Designing a nanobody against an Actinomycetota glutaredoxin family protein

Target, a glutaredoxin family protein from Actinomycetota (possibly a single domain of it): MSEGDPRVVLVSRVGCHLCDDGREVVRAVAAARGVGWSEVDVDADPELLRRFSDKVPVVLVDGVERDFGRLDAGRLTEALAGRRWWRRRRA

Starting nanobody (VHH): EVQLVESGGGLVQPGRSLTLSCAASGSTFYLFAMGWYRQAPGKQRELVAAIANGRTYYADSVKGRFTISRDNAKNSIYLQMNSLRPEDTALYYCARFLTDDDDAGYWGQGTQVTVSS

A model of the two together, with the target as the first chain:
């Protein structure tokens, strides 16, 4: 089984202390849940910069933005716990 | 701003195949979940298939007949539709998700698929 299919992507900036805190949250939660993660530099891509520069760090889970700023382990754990972002119906 | 353009719809006979394409703008296409919805007259829009980070989802009604795929070099997703049935007749929309809200964040204009004898 490859770790090449990361469920979690951290969007961050070099030299960003809040991003460093967020990375530790992502690392710990991903390890506890047995899921892969990767990191992208917001400054390395103009589209990322336009969308996320004011929000870093940002966490994407399964391709959708789930948290930003002061990242929270509880919220990330909940996001990984089986949310069906694929299909949503009004209750 | 994200723009989504669908193509490949048409009129086909039952049992035939079509491939739908959706071209997306932007260089960060590969990071986000994308999918196909459809809406038949008088029915609610429904999610048909979705793809994110190598994971796929299919509605039960199309499982085994439809395949979603992604080509990041072309900023595109595709829907291969095999063994088409009259019940697949609908306006098919490409969508890109933003957050975990109920709606997709961006929609295309749609491409019509009509399956009829």
């Amino acid at each position: 089984m490859s770790e090449g299919d990361p469920r979690v992507v951290l969007v961050s900036r070099v030299g960003c202390h809040l991003c460093d805190d967020g990375r530790e949250v992502v690392r710990a939660v991903a390890a506890a849940r047995g899921v892969g993660w990767s990191e992208v530099d917001v400054d390395a891509d103009p589209e990322l910069l336009r969308r996320f520069s004011d929000k870093v760090p940002v966490v994407l889970v399964d391709g959708v933005e789930r948290d930003f700023g002061r990242l929270d382990a509880g919220r990330l754990t909940e996001a990984l716990a089986g949310r069906r972002w694929w299909r949503r119906r009004r209750a | 701003e994200v723009q989504l353009v669908e193509s490949g719809g048409g009129l086909v006979q039952p049992g035939r195949s079509l491939t739908l394409s959706c071209a997306a703008s932007g260089s960060t296409f590969y990071l986000f979940a994308m999918g196909w919805y459809r809406q038949a007259p008088g029915k609610q829009r429904e999610l048909v298939a979705a793809i994110a980070n190598g994971r796929t989802y299919y509605a039960d009604s199309v499982k085994g007949r439809f395949t979603i795929s992604r080509d990041n070099a072309k900023n595109s997703i595709y829907l291969q539709m095999n063994s088409l049935r009259p019940e697949d007749t609908a306006l098919y929309y490409c969508a890109r998700f933003l957050t975990d809200d109920d709606d997709a964040g961006y929609w295309g204009q749609g491409t019509q698929v009509t399956v009829s004898s």

The site on the target included a helical patch of E47, L48, R51 and F52, a strand and loop stretch from L60 to R66, and the tryptophans W85 and W86 with their neighbouring arginines. At the start, the binder's CDR1 lay over the helical patch, CDR2 met target D62 and the tryptophans, and CDR3 ran alongside target E65 and R66. Residues are numbered sequentially along each chain, not by an antibody scheme. All structures and effects on binding here are a prediction model's estimates, presumably reasonable but never measured.

The first candidate carried L98E: a better binder, by prediction. This CDR3 position kept its backbone hydrogen bond with target E65, and the glutamate added a salt bridge to target R51. Giving that arginine an opposite charge probably explained the gain, although contacts in CDR1 and CDR2 also adjusted. The candidate became the working design, the best so far and the base for further swaps.

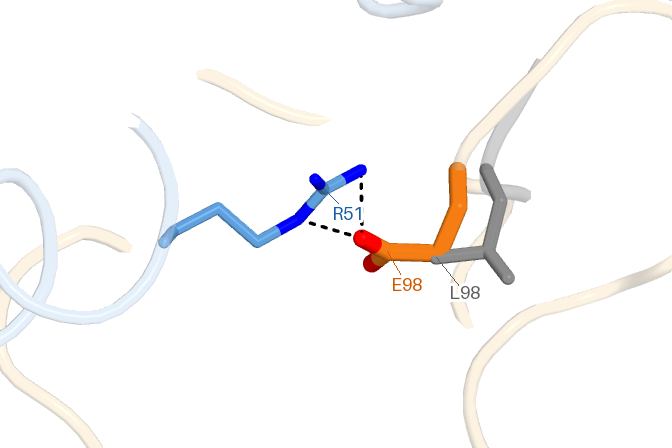
L98E beside target R51, with the old side chain in gray, the new one in orange and the target in blue. Each close-up shows one of several predicted models, with close polar atoms joined by dashes; some don't hold up in repeat predictions, and the text doesn't count them.

With L31D installed, the nanobody was predicted to be an inferior binder. Both side chains at this CDR1 position rested against target V9, so the swap put a charge beside a hydrophobic residue, presumably at a cost in desolvation. Binder F29 picked up target V40 and L48, but binder S27 and T28 lost hydrogen bonds to target E47. The leucine stayed.

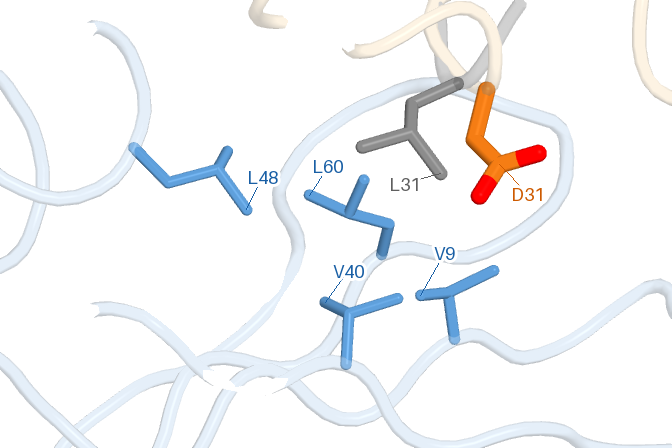
L31D with target V9, V40, L48 and L60.

The effect of F32Y+F97Y was to improve modelled target engagement. In CDR1, F32 had leaned on target F52, whereas Y32 lay against target L60 and E65 and formed a hydrogen bond to E65, whose carboxylate is a natural partner for a hydroxyl. Position 97 in CDR3 only grazed the target before and after. The contacts changed more at 32, but neither swap was tested alone, so the credit belonged to the pair. Both entered the working design.

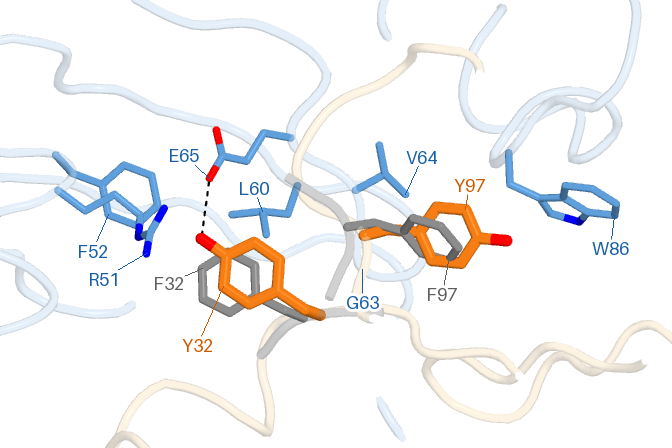
F32Y+F97Y with target F52, L60, G63, V64, E65 and W86.

Next came T28I, which enhanced predicted binding. The CDR1 threonine had touched target E47 and L48 and formed a hydrogen bond to E47. Isoleucine gave up that bond and kept both neighbours. More hydrocarbon against the leucine and the stem of the glutamate was apparently worth more than the polar contact. The swap was carried forward.

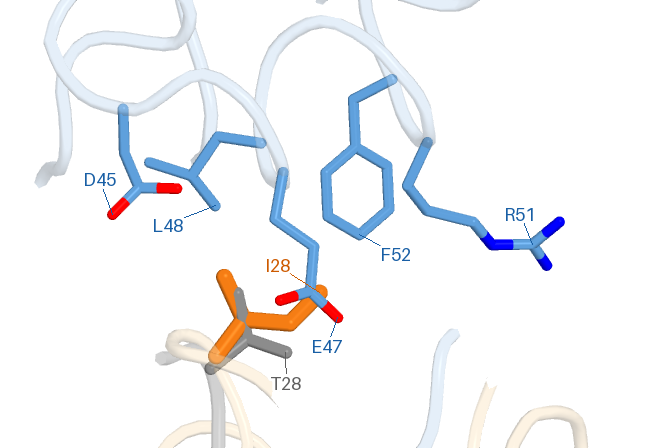
T28I with target D45, E47, L48, R51 and F52.

After T99F, the nanobody was expected to bind more loosely. T99 in CDR3 had sat against target E65. The phenylalanine reached target R51, F52 and L60 and made a backbone hydrogen bond with E65, but the pose shifted and binder Y32 lost its hold on target L60 and E65. The new ring seemed to compete with the tyrosine for one patch, and it was not kept.

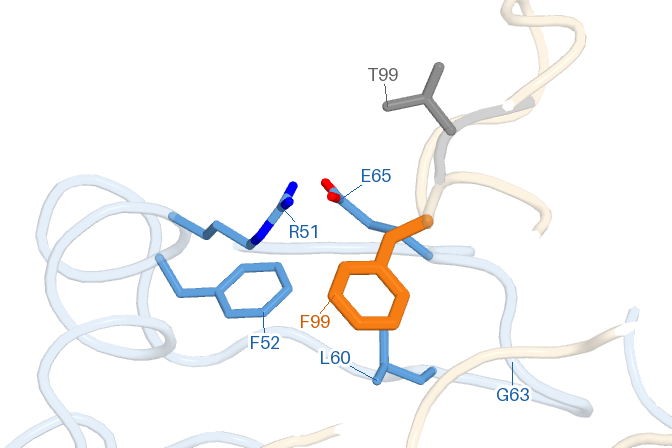
T99F near target R51, F52, L60 and E65, with the old binder laid onto the new pose.

The A33P candidate showed a large loss in predicted affinity. Both residues at this CDR1 position touched target G63 and W85, but only alanine made a backbone hydrogen bond with G63. Proline has no amide hydrogen to donate and restricts the backbone, which likely accounted for the damage. The hydrogen bonds from binder S27 to target E47 and from binder Y32 to target E65 also disappeared. The alanine stayed.

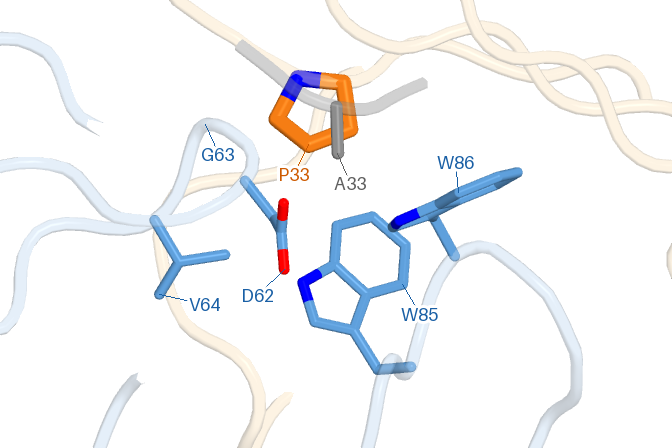
A33P with target D62, G63, V64, W85 and W86.

E98W made a far worse binder in the model and was dropped. Tryptophan still lay against target R51 and preserved the backbone bond with target E65, but it could not form the salt bridge. Even relief from the like charge of target E65 did not compensate, suggesting that contact with the arginine was no substitute for pairing with its charge.

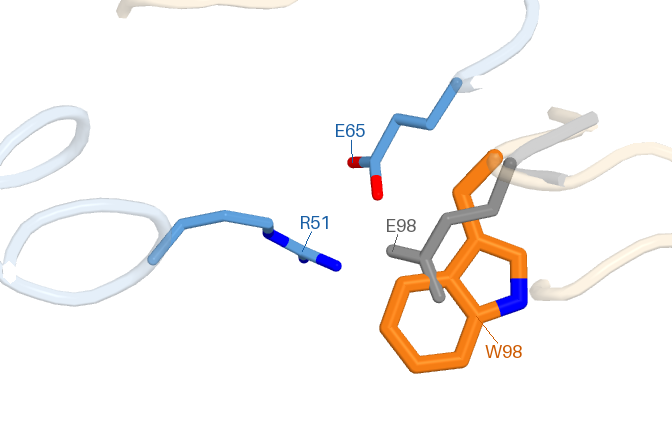
E98W with target R51 and E65.

With Y97V+D100T in CDR3, the candidate was computed to be an inferior binder. Binder Y97 by now rested on target W85, and valine did too. Threonine at 100 stayed against target R66 but lost the aspartate's salt bridge to it, along with a backbone hydrogen bond to target R88. Binder E98 also lost its close packing against target R51. Either swap could have been responsible, and neither was kept.

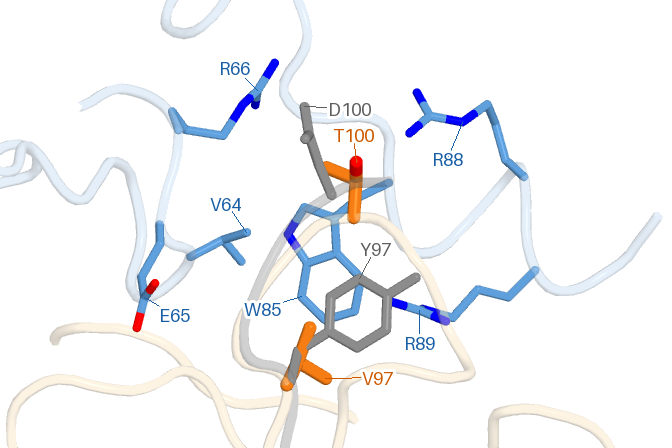
Y97V+D100T with target V64, E65, R66, W85 and R88.

D100Y left predicted engagement comparable to that of the working design. The salt bridge to target R66 vanished, but the tyrosine spread across target V64, R66, W85 and R88. It kept the backbone bond to R88 and added a second hydrogen bond there, plus a backbone bond with target E65. Broader contact appeared to offset the lost charge pair without surpassing it, so the aspartate remained.

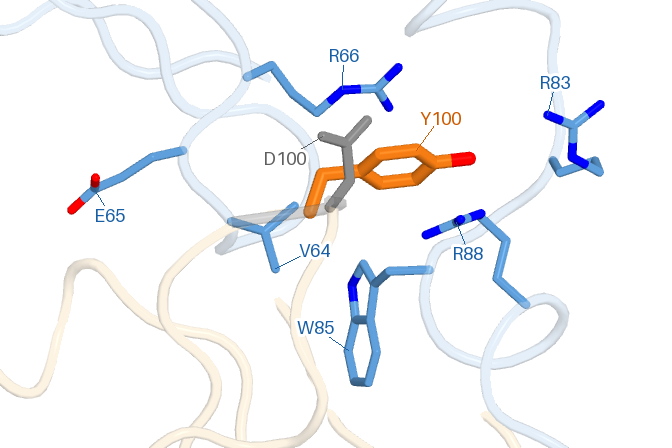
D100Y with target V64, E65, R66, W85 and R88.

When T99L was examined, modelled binding was greatly diminished. Leucine reached target R51 and F52 and made a backbone bond with target E65. As with phenylalanine, the binder moved and its Y32 came away from target L60 and E65. An aliphatic side chain could evidently disturb this arrangement too, though the contacts did not explain why it cost more. The threonine was retained.

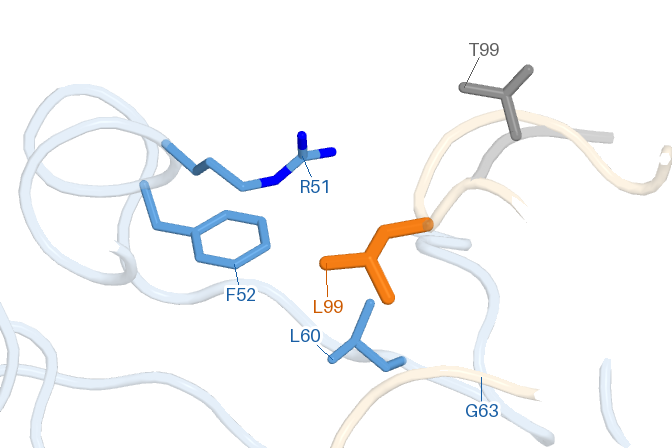
T99L near target R51, F52, L60 and G63, with the old binder laid onto the new pose.

After I28V, binding was predicted to be looser, and the isoleucine stayed. Valine touched the same target residues, E47 and L48, so no lost contact explained the result. It is one carbon smaller and may simply have covered them less fully, which would fit isoleucine's earlier advantage over threonine.

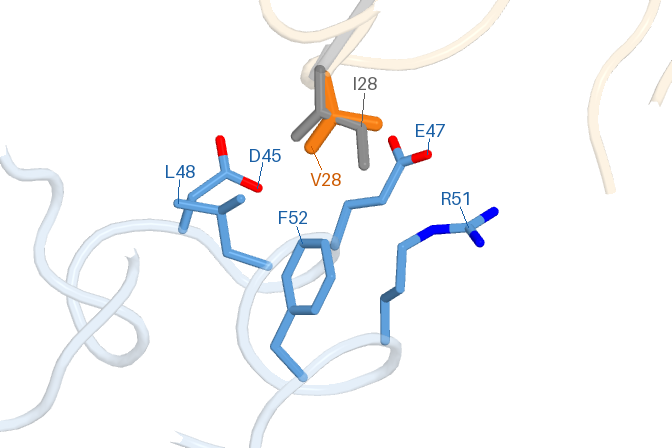
I28V with target D45, E47, L48, R51 and F52.

The D103E candidate came out about level in predicted affinity. Neither acid at this CDR3 position held a steady contact with the target. Elsewhere, binder E1 gained a salt bridge to target R50 and binder Y97 reached target W86, with no evident benefit. The swap was not adopted.

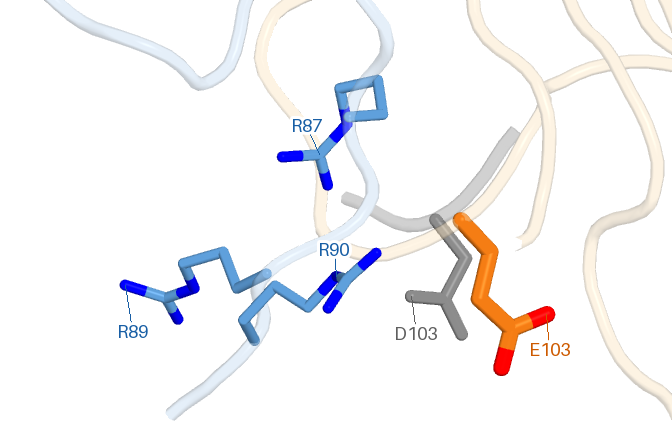
D103E with target R87, R89 and R90.

E98K gave a much worse predicted binder and was discarded. The backbone bond with target E65 survived, but the salt bridge to target R51 gave way to two positive charges side by side. Binder Y97 also moved from target W85 to W86. Turning attraction into repulsion was the likeliest cause, and a few new contacts elsewhere did not make up for it.

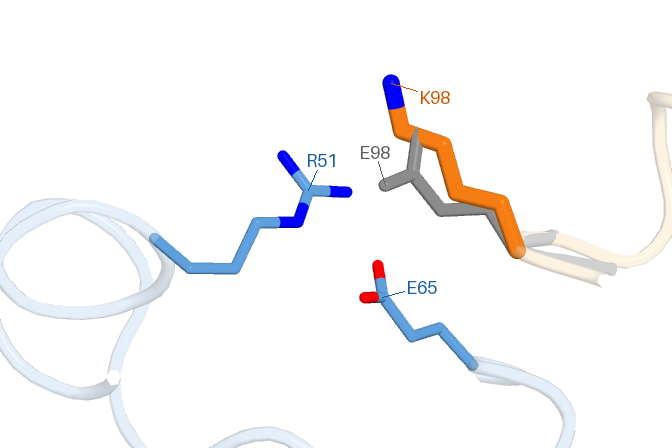
E98K with target R51 and E65.

With D102I in place, the model gave a roughly equivalent binder. The CDR3 aspartate had only brushed target R88, and isoleucine found no lasting partner. Binder D100 lost its packing against target R66 at little apparent cost. Position 102 seemed too peripheral for even this change in chemistry to matter, and the working design stood.

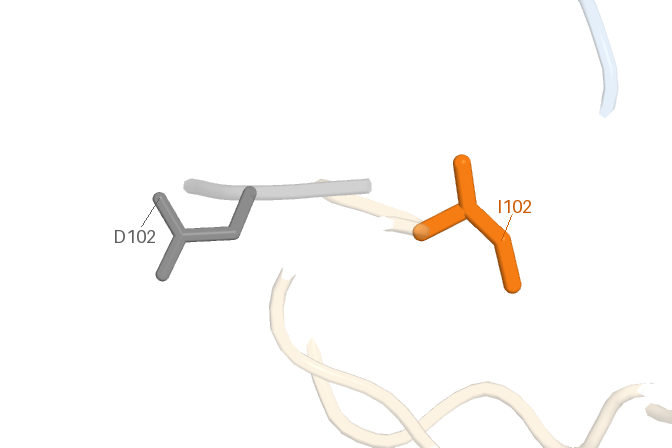
D102I with the old binder laid onto the new pose and no target residue near enough to draw.

The effect of Y32V was a sharp reduction in computed engagement. Valine scarcely reached target G63 and replaced neither the tyrosine's packing against target L60 and E65 nor its hydrogen bond. The pose shifted, bringing new contacts such as a salt bridge from binder R96 to target E47, but these did not compensate. The tyrosine, which stayed, probably helped hold the binder in position.

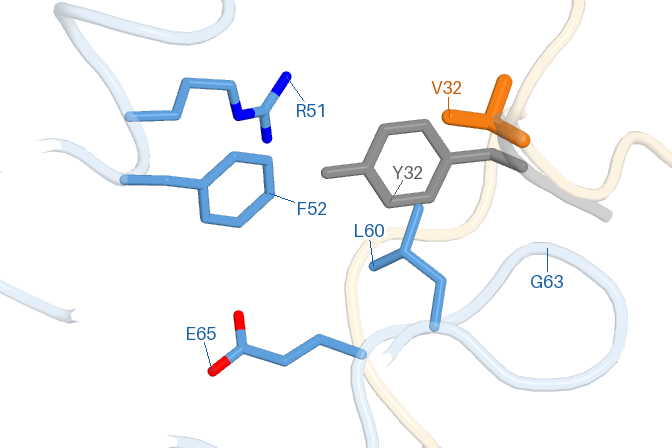
Y32V with target R51, F52, L60, G63 and E65.

E98R was examined next, and it diminished predicted binding. Like lysine, arginine kept the backbone bond with target E65 while placing a positive charge beside target R51, again pointing to the value of the salt bridge. The contacts did not show why the penalty was smaller than for lysine. The glutamate remained.

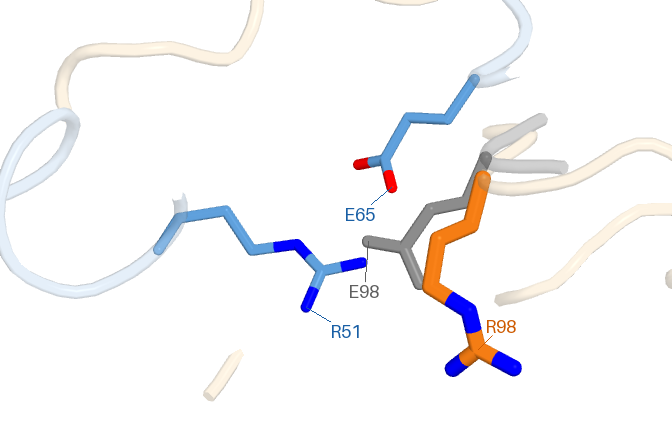
E98R with target R51 and E65.

After Y32F+E98G, the nanobody was expected to bind less tightly. Phenylalanine touched target F52 and L60 but had no hydroxyl to offer target E65. Glycine kept only the backbone bond with E65, leaving target R51 without its salt bridge and close to the like charge of binder R96. The cost could not be divided between the two swaps, and both were dropped.

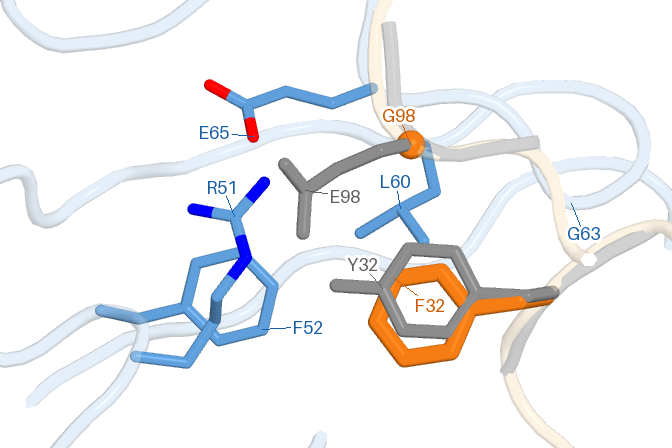
Y32F+E98G with target R51, F52, L60, G63 and E65.

The E98G+D103E candidate showed a loss in predicted affinity. Glycine again preserved the backbone bond with target E65 and gave up target R51, while binder position 103 still had no stable partner. Since D103E alone had made little difference, E98G was the probable cause. Neither was carried forward.

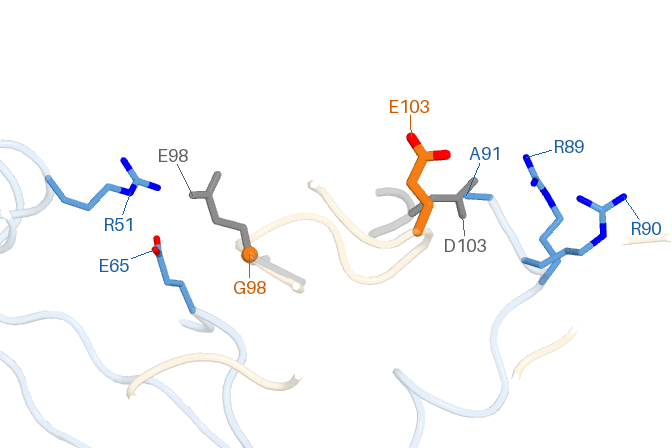
E98G+D103E with target R51, E65, R89 and R90.

T99W produced a worse binder by prediction and was not kept. Tryptophan covered target E47, L48, R51, F52 and L60 and made a backbone bond with E65. However, the pose moved, binder S27 lost its hydrogen bonds to target E47, and binder Y32 left target L60 while gaining a bond to E47. As with the other large residues at 99, the new contacts seemed to be worth less than the arrangement they displaced.

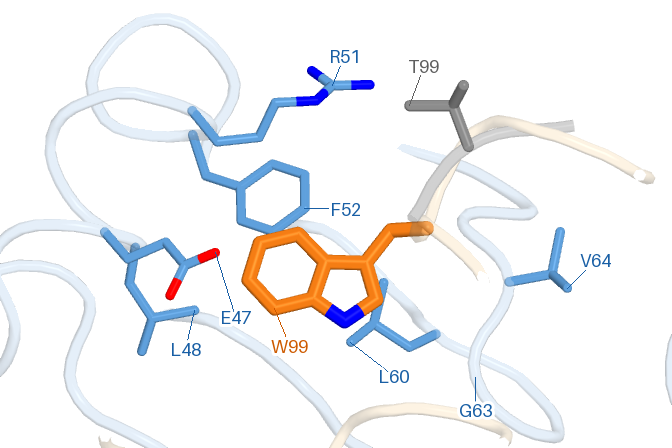
T99W near target E47, L48, R51, F52 and L60, with the old binder laid onto the new pose.

The best design overall was the starting nanobody with T28I+F32Y+F97Y+L98E. It was predicted to bind far better than the start, and its interface was modelled with confidence.

Final sequence: EVQLVESGGGLVQPGRSLTLSCAASGSIFYLYAMGWYRQAPGKQRELVAAIANGRTYYADSVKGRFTISRDNAKNSIYLQMNSLRPEDTALYYCARYETDDDDAGYWGQGTQVTVSS

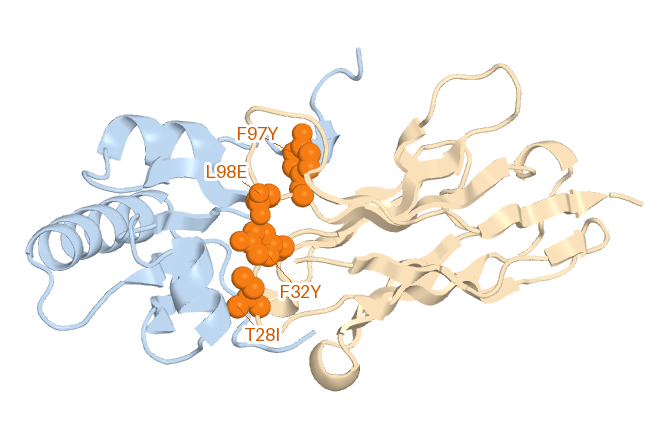
The whole final complex, with the target in pale blue, the binder in pale orange and the side chains that differ from the start as orange spheres.

Against this target, the predictions favored a binder anchored by CDR1 and CDR3. At binder position 98 they preferred glutamate, paired with target R51, over every hydrophobic, basic or minimal residue tried. In CDR1 they favored isoleucine at 28 against target E47 and L48, tyrosine at 32 reaching target L60 and E65, and alanine at 33 with its backbone free to bond to target G63. Binder Y97 rested on target W85, although its own contribution was never isolated. Binder L47, A50 and Y57 covered target W86 and were not varied.

The predictions accepted either aspartate or tyrosine at binder position 100, beside target R66, and were indifferent to the swaps tried at 102 and 103. They disfavored aspartate at 31, valine at 28 or 32, proline at 33 and loss of the acid at 98. They also favored keeping the small threonine at 99, where every bulkier replacement touched more of the target but shifted the pose and lowered predicted binding.